An antibody against the EIIB type-1 domain of the Shigella dysenteriae serotype 1 N-acetylmuramic acid-specific PTS EIIBC component faces a mixed surface. Nonpolar side chains favor burial, while neighboring acids and loop backbone need partners to replace the water they lose.

The target sequence is: MAKEISSELLNTILTRVGGPGNIASCGNCMTRLRLGVHDSSLVDPNIKTLEGVKGVILTSDQVQVVFGPGKAHRATKAMSELLGEAPVQ

The starting Fv is: VH: QVQLVQSGAEVKKPGSSVKVSCKASGGSIRLAEVHWVRQAPGQGLEWMGGIYQFFGKLDYNQRFKGRVTITADESTSTAYMELSSLRSEDTAVYYCARGGIRSYPPKGMVYWGQGTLVTVSS VL: DIVMTQTPLSLSVTPGQPASISCRSSQSLLDSKGYTYLHWYLQKPGQSPQLLIYFVSNRASGVPDRFSGSGSGTDFTLKISRVEAEDVGVYYCMQHLQLPLTFGQGTKLEIK

Predicted complex (target, then binder):
């Protein structure tokens, strides 16, 4: 019943973090989606205004989107599936 | 493993159009840059244009002056290039090529289709 | 447009000997963040091009370490330390700094 992690939300997150190319890694902790980024200057700090997002933590090389328990894992799985896990290096 | 499979060879008359398809498997057509590059017989590589559907970016080499139309259909994971008002000098192999996902800054054209020969003759 | 000029256009090399290919751009390929947008491709006979080197000197996945790239600004070099039969084909440099993307004319490498 609950459609917690929509593709629209994931695409918006990707846009705000500078696009799919800017993602260096994708993982989570219990409450946060953790996105490693190649260039933090591309990150839009207004990520916290997204529906279902409780907070955002920005570091020099990460964007951490706070979803809360359960949602963080689902968001990570959905983002990894969307990206296809086909990085170039 | 990303693969790009292009439509088959075509023989066209001058003045007509050709539409070449490029189907991606094992990866997204929307989340990376897709480029079209052609190679006339015995000649080098020439960039025709590209699409980055995620960003809504669409860029054309001005050398083709509106004869090239590039589109993509995420539901079929297929990119298209249409070249209109064909001339004999448009005889070439046409390649699609895709950049990497999670690849910033762009590291060039990582995955290439097998090429599509388009022959324009009367 | 950025013009990419390769020399030589053709190169014949005895197996096991080194080869060197030069590429010059009509303007600097260095961006404000320190990346130099020069990539090398190899097109083996009858095949599609394949990415060989990106950002001047980084080998793409699966590329043997006998291939190396160097250079800066407008002058770039691709070297093969010991040419093997499988290295035959046409080598292209490409700039990815600005549109339109442009390639060098190609350098055909032959064994003998």
């Amino acid at each position: 019943m609950a459609k917690e992690i929509s593709s629209e939300l994931l695409n918006t997150i990707l846009t705000r973090v500078g696009g799919p190319g800017n993602i260096a890694s994708c993982g989570n902790c219990m409450t946060r989606l953790r996105l490693g980024v190649h260039d933090s200057s591309l990150v839009d700090p207004n990520i916290k205004t997204l529906e279902g997002v409780k907070g955002v933590i920005l570091t020099s090389d990460q964007v951490q989107v706070v979803f809360g328990p359960g949602k963080a894992h689902r968001a990570t799985k959905a983002m990894s599936e969307l990206l296809g896990e086909a990085p170039v290096q | 493993q990303v693969q790009l499979v292009q439509s088959g060879a075509e023989v066209k008359k001058p003045g007509s159009s050709v539409k070449v398809s490029c189907k991606a498997s094992g990866g997204s057509i929307r989340l990376a840059e897709v480029h079209w590059v052609r190679q006339a017989p015995g000649q080098g590589l020439e960039w025709m244009g590209g699409i980055y559907q995620f960003f809504g970016k669409l860029d054309y080499n001005q050398r083709f002056k509106g004869r090239v139309t590039i589109t993509a259909d995420e539901s079929t994971s297929t990119a298209y290039m249409e070249l209109s008002s064909l001339r004999s000098e448009d005889t070439a192999v046409y390649y699609c090529a895709r950049g990497g996902i999670r690849s910033y800054p762009p590291k060039g054209m990582v995955y290439w289709g097998q090429g599509t020969l388009v022959t324009v003759s009367s | 447009d950025i013009v990419m000029t390769q020399t030589p256009l053709s190169l014949s090399v005895t197996p096991g000997q080194p080869a060197s290919i030069s590429c010059r751009s009509s303007q600097s390929l260095l961006d404000s963040k320190g990346y130099t947008y020069l990539h090398w491709y190899l097109q083996k006979p009858g095949q599609s091009p394949q990415l060989l080197i990106y950002f001047v000197s980084n080998r793409a996945s699966g590329v043997p370490d006998r291939f190396s790239g160097s250079g800066s600004g407008t002058d770039f070099t691709l070297k093969i330390s010991r040419v093997e039969a499988e290295d035959v084909g046409v080598y292209y440099c490409m700039q990815h700094l600005q549109l339109p993307l442009t390639f060098g004319q190609g350098t055909k490498l032959e064994i003998k």

All structures and binding outcomes here are computed, not measured. Numbering is sequential along each chain. Antibody residues are marked heavy or light, and all others are the target's. Each variant is compared with the template, the best design so far.

Problem 1. Is heavy L31->W / heavy S103->T predicted to strengthen or weaken binding?

Solution. It is predicted to weaken it greatly. In the template, heavy L31 rests against P20, L82 and L83, and heavy S103 shares a backbone hydrogen bond with G21. The variant has no reliable placement. Tryptophan may be too bulky, but neither change is isolated.

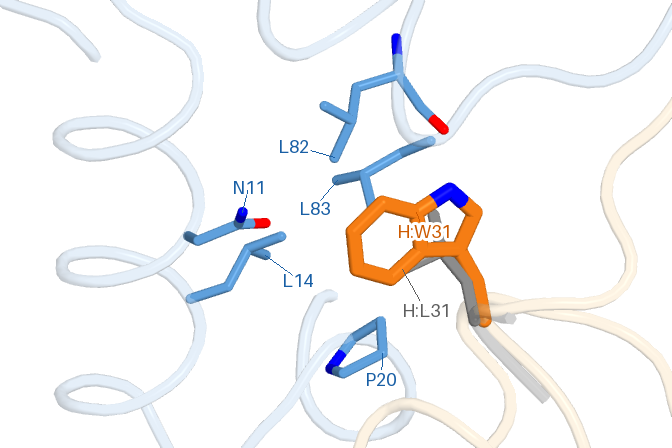
Heavy L31->W near P20, L82 and L83, with the old side chain gray, the new orange and target residues blue. Here and below, any dashes link polar atoms that lie close in one sampled model; a bond that most other predictions lack is treated as absent in the text.

Problem 2. Is the target expected to be bound less tightly after heavy F54->L?

Solution. No, more tightly, and this becomes the template. Leucine keeps N11, L14 and P20 but gives up T15. Heavy F55 gains T15 and G18, and heavy I101 gains P20, although heavy L31 and heavy Y104 lose contacts. The smaller side chain may let the loops settle better.

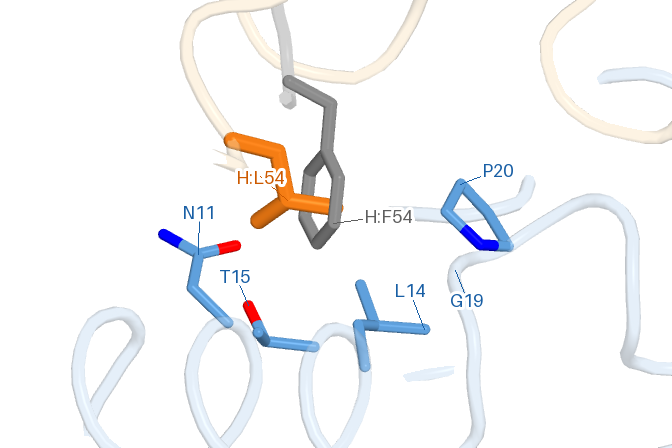
Heavy F54->L near N11, L14, T15 and P20.

Problem 3. Determine whether predicted binding rises after heavy K107->P.

Solution. No, it stays about flat, and the template stands. The lysine has no lasting contact and proline only grazes V88, suggesting a peripheral position.

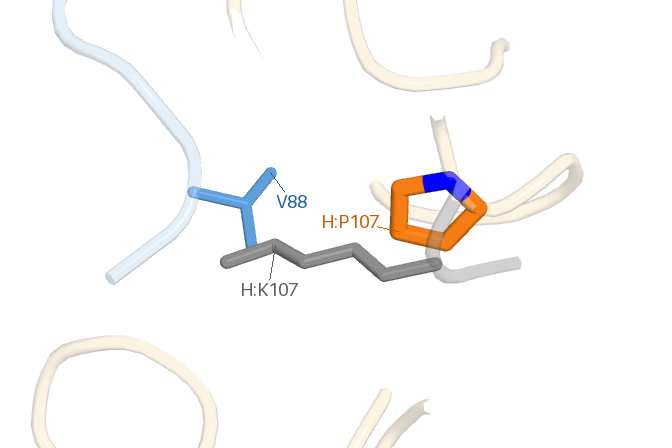
Heavy K107->P near V88.

Problem 4. Does heavy R102->Y / light K33->H lose or gain predicted affinity?

Solution. It loses a great deal. Heavy R102 hydrogen-bonds to the I23 backbone and lies against L83, while light K33 forms a salt bridge with D39. The variant cannot be placed confidently, and losing either positive side chain could be responsible.

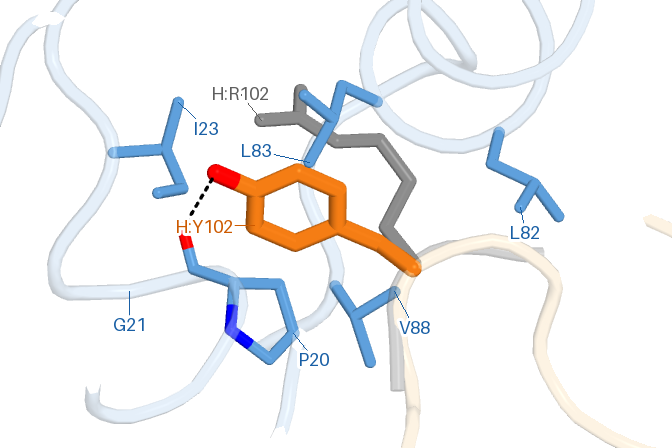
Heavy R102->Y near I23 and L83, with the old binder overlaid on the new pose.

Problem 5. Characterize the computed outcome of heavy F55->N / heavy R98->Q / heavy I101->L.

Solution. Computed binding is severely impaired, with no dependable pose. The template sets heavy F55 against T15, G18 and G19, pairs heavy R98 with E85, and rests heavy I101 on P20 and E85. With all three altered, the cause cannot be assigned.

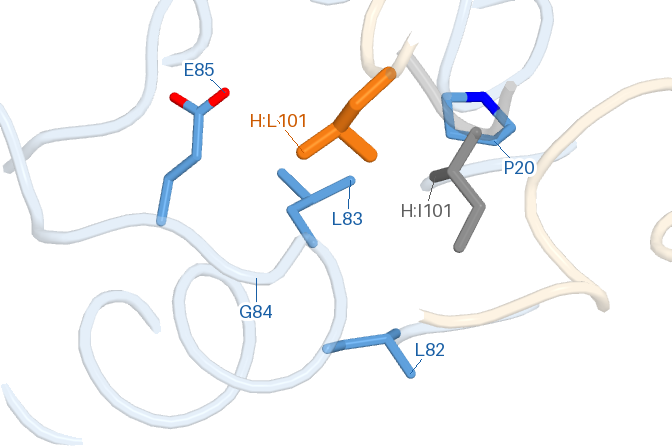
Heavy I101->L near P20, L83 and E85.

Problem 6. Is heavy S28->A / heavy R30->Y / heavy E33->K predicted to strengthen or weaken binding?

Solution. It is predicted to strengthen it, and all three changes enter the template. Where arginine only brushes N11, heavy Y30 lies against it and forms a hydrogen bond, as suits an amide. Heavy L31 also regains P20. Heavy positions 28 and 33 make no lasting contact before or after, so tyrosine is a plausible but unproven cause.

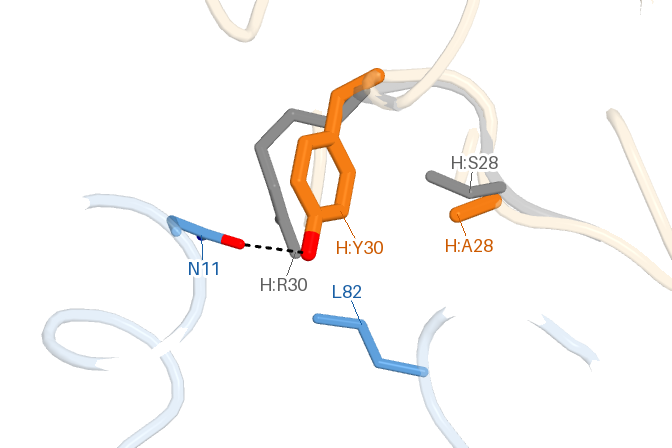
Heavy R30->Y / heavy S28->A near N11 and L82.

Problem 7. Is the target expected to be bound less tightly after heavy F55->D / heavy I101->T / heavy Y104->F?

Solution. Yes, far less tightly. Aspartate abandons T15, G18 and G19, and phenylalanine, lacking a hydroxyl, loses the hydrogen bond to D39. Threonine bonds to E85 but leaves P20. Any of these losses may contribute.

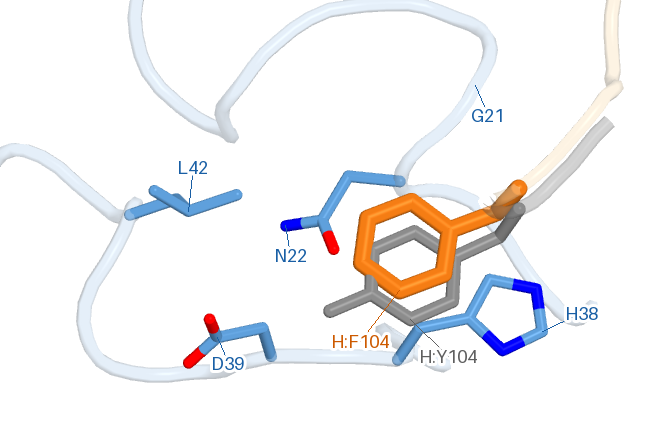
Heavy Y104->F near G21, H38 and D39.

Problem 8. Determine whether predicted binding rises after heavy G100->R / heavy P106->D.

Solution. Yes, it rises, and both changes join the template. Neither original residue holds a contact. Arginine merely skims E85 and V88, and aspartate finds no steady partner, so the contacts do not explain the gain.

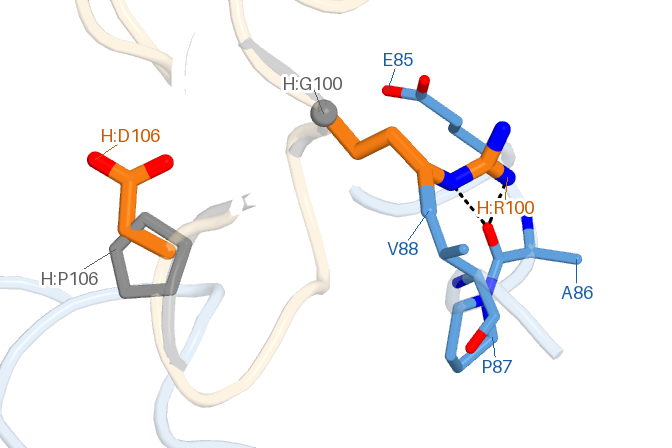
Heavy G100->R / heavy P106->D near E85 and V88.

Problem 9. Does heavy F55->P / heavy R100->Q / heavy K107->I lose or gain predicted affinity?

Solution. It loses heavily. Proline keeps G18 and G19 but not T15, and the other new residues have no stable contacts. The antibody shifts, breaking the bonds from heavy R98 and heavy I101 to E85. Proline may distort its loop, though it is not tested alone.

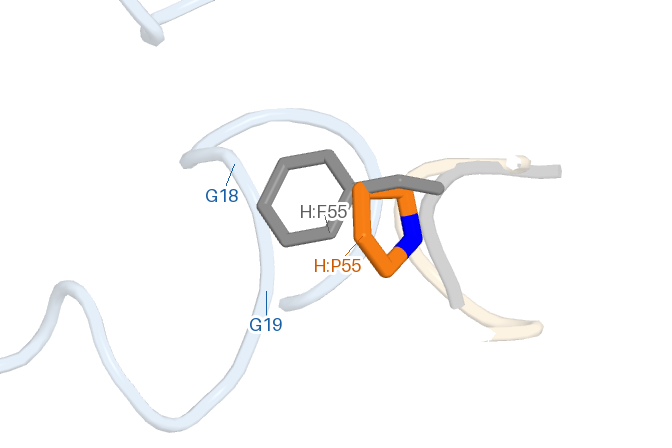
Heavy F55->P near G18 and G19, with the old binder overlaid on the new pose.

Problem 10. Characterize the computed outcome of heavy F55->Y / heavy R100->Q.

Solution. Computed binding is essentially unchanged, so the template stays. Tyrosine retains T15 and trades packing against the glycines for a hydrogen bond to the G19 backbone, while glutamine meets V88. Another aromatic ring seems acceptable here, and heavy R100 appears replaceable.

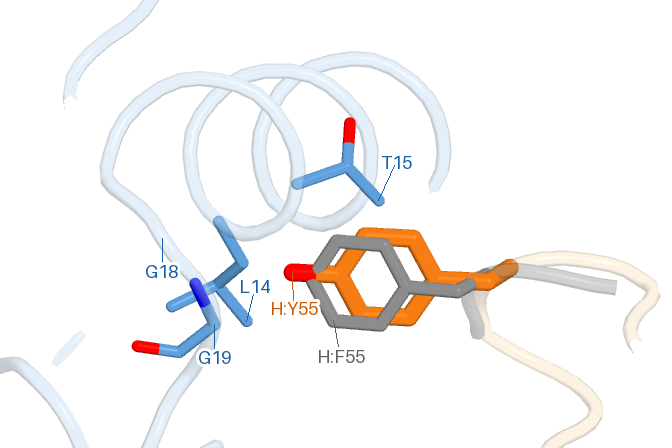
Heavy F55->Y near T15, G18 and G19.

Problem 11. Is heavy K33->E / heavy L54->F / heavy R100->S predicted to strengthen or weaken binding?

Solution. It is predicted to weaken it. Phenylalanine adds L14, but heavy F55 loses T15 and G19, and heavy I101 loses P20. This fits the earlier preference for leucine. Glutamate stays out of steady contact and serine only grazes E85, yet either could contribute.

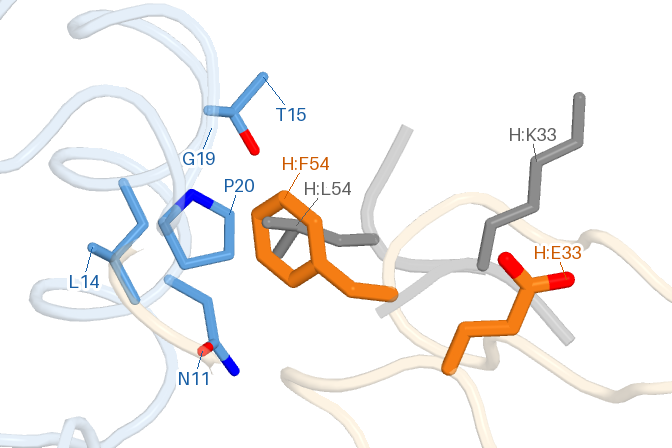
Heavy L54->F / heavy K33->E with N11, L14, T15 and P20.

Problem 12. Is the target expected to be bound less tightly after heavy Y104->L?

Solution. Yes, less tightly. Tyrosine lies against H38 and D39 and hydrogen-bonds to the latter, whereas leucine turns to N22 and L42. Heavy R102 also loses A24 and L83. This polar patch apparently rewards more than nonpolar bulk.

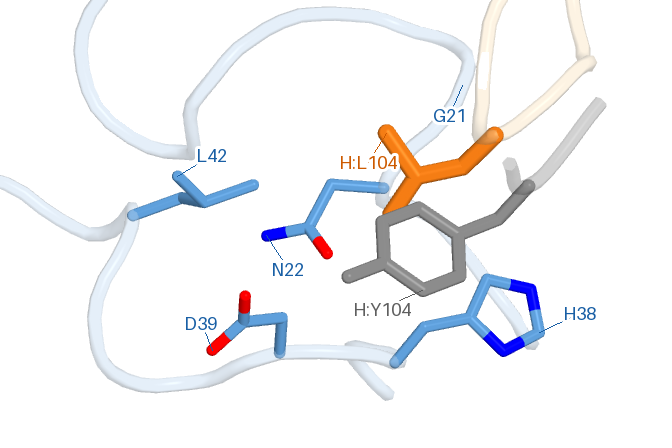
Heavy Y104->L near N22, H38, D39 and L42.

Problem 13. Determine whether predicted binding rises after heavy I101->T / heavy R102->A / light K33->Y.

Solution. No, it falls steeply, and no trustworthy pose emerges. Alanine cannot reproduce arginine's hydrogen bonds to the I23 and A24 backbone, tyrosine cannot form a salt bridge with D39, and threonine offers P20 less nonpolar surface. Their separate costs are unknown.

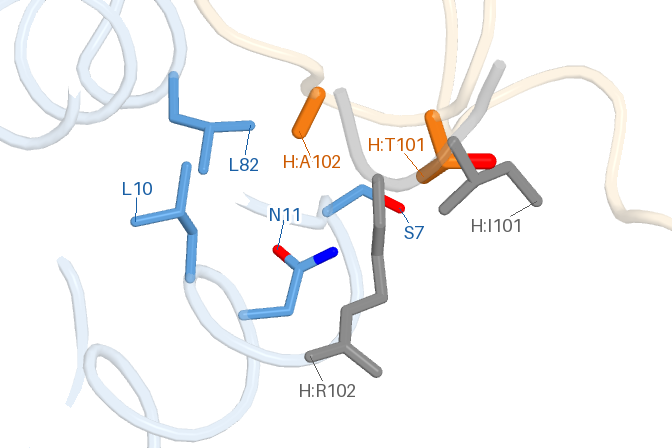
Heavy R102->A / heavy I101->T with S7, L10, N11 and L82, the old binder overlaid on the new pose.

Problem 14. Does heavy L54->Y / heavy Y104->S lose or gain predicted affinity?

Solution. It loses by a wide margin. Tyrosine adds hydrogen bonds to N11 and T15, but heavy F55 and heavy I101 lose packing, as they do with heavy F54. Serine keeps H38 and loses D39. The new bonds apparently cannot repay these losses.

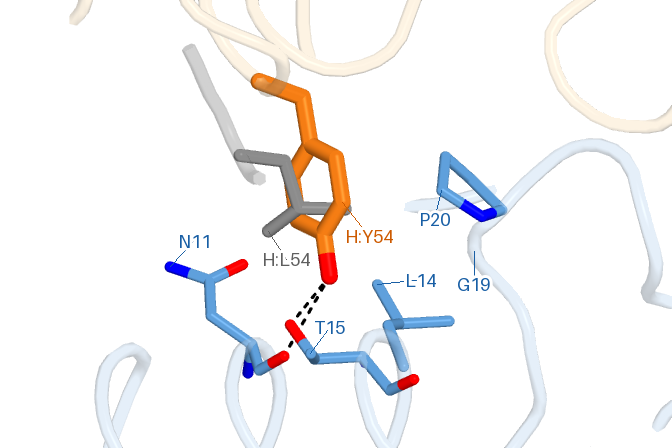
Heavy L54->Y near N11, L14, T15 and P20.

Problem 15. Characterize the computed outcome of heavy R102->W.

Solution. Computed binding is severely impaired, and this single change leaves no credible pose. Arginine bonds to the I23 and A24 backbone while lying along L83 and P87. A rigid indole with one hydrogen-bond donor probably cannot do both jobs.

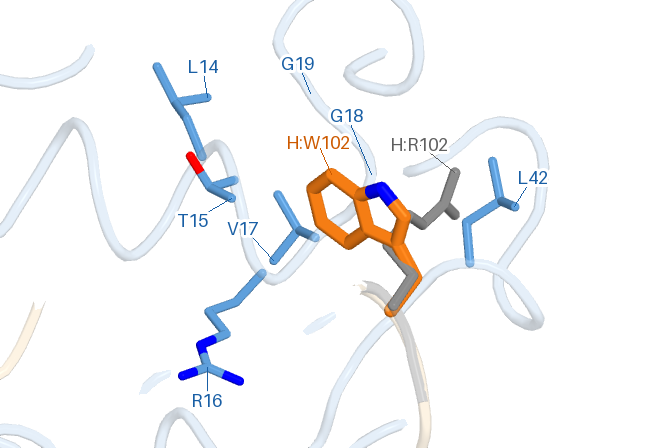
Heavy R102->W near T15, R16, V17 and G18, with the old binder overlaid on the new pose.

The best design is the variant from Problem 8, carrying heavy S28->A / R30->Y / E33->K / F54->L / G100->R / P106->D. It is predicted to bind far better than the start, with moderate confidence in its interface.

Its sequence is: VH: QVQLVQSGAEVKKPGSSVKVSCKASGGAIYLAKVHWVRQAPGQGLEWMGGIYQLFGKLDYNQRFKGRVTITADESTSTAYMELSSLRSEDTAVYYCARGRIRSYPDKGMVYWGQGTLVTVSS VL: DIVMTQTPLSLSVTPGQPASISCRSSQSLLDSKGYTYLHWYLQKPGQSPQLLIYFVSNRASGVPDRFSGSGSGTDFTLKISRVEAEDVGVYYCMQHLQLPLTFGQGTKLEIK

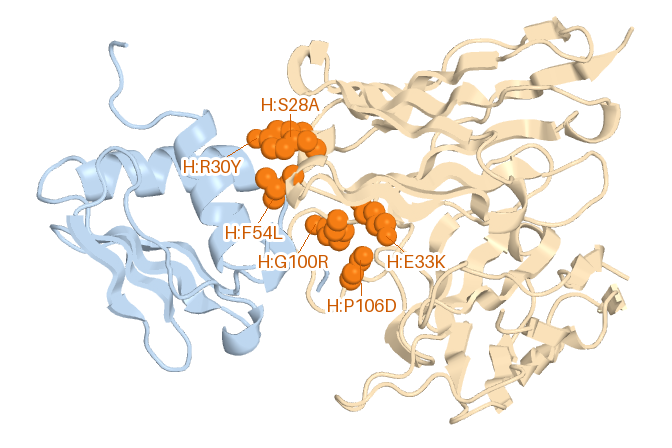
The final complex, with the target pale blue, the binder pale orange and changed side chains as orange spheres.

The predictions favor an interface built around heavy CDR3: arginine at heavy 102 for the I23 and A24 backbone, and tyrosine at heavy 104 for H38 and D39. Nonpolar heavy I101 on P20, and positive heavy R98 and light K33 opposite E85 and D39, also look worth keeping, though they change only in combination.

Around N11 through P20, the predictions favor leucine at heavy 54, an aromatic ring at heavy 55 and, less certainly, tyrosine at heavy 30 and leucine at heavy 31. They argue against aromatic rings at heavy 54 or 102, against losing the ring at heavy 55, and against giving up the partners of D39.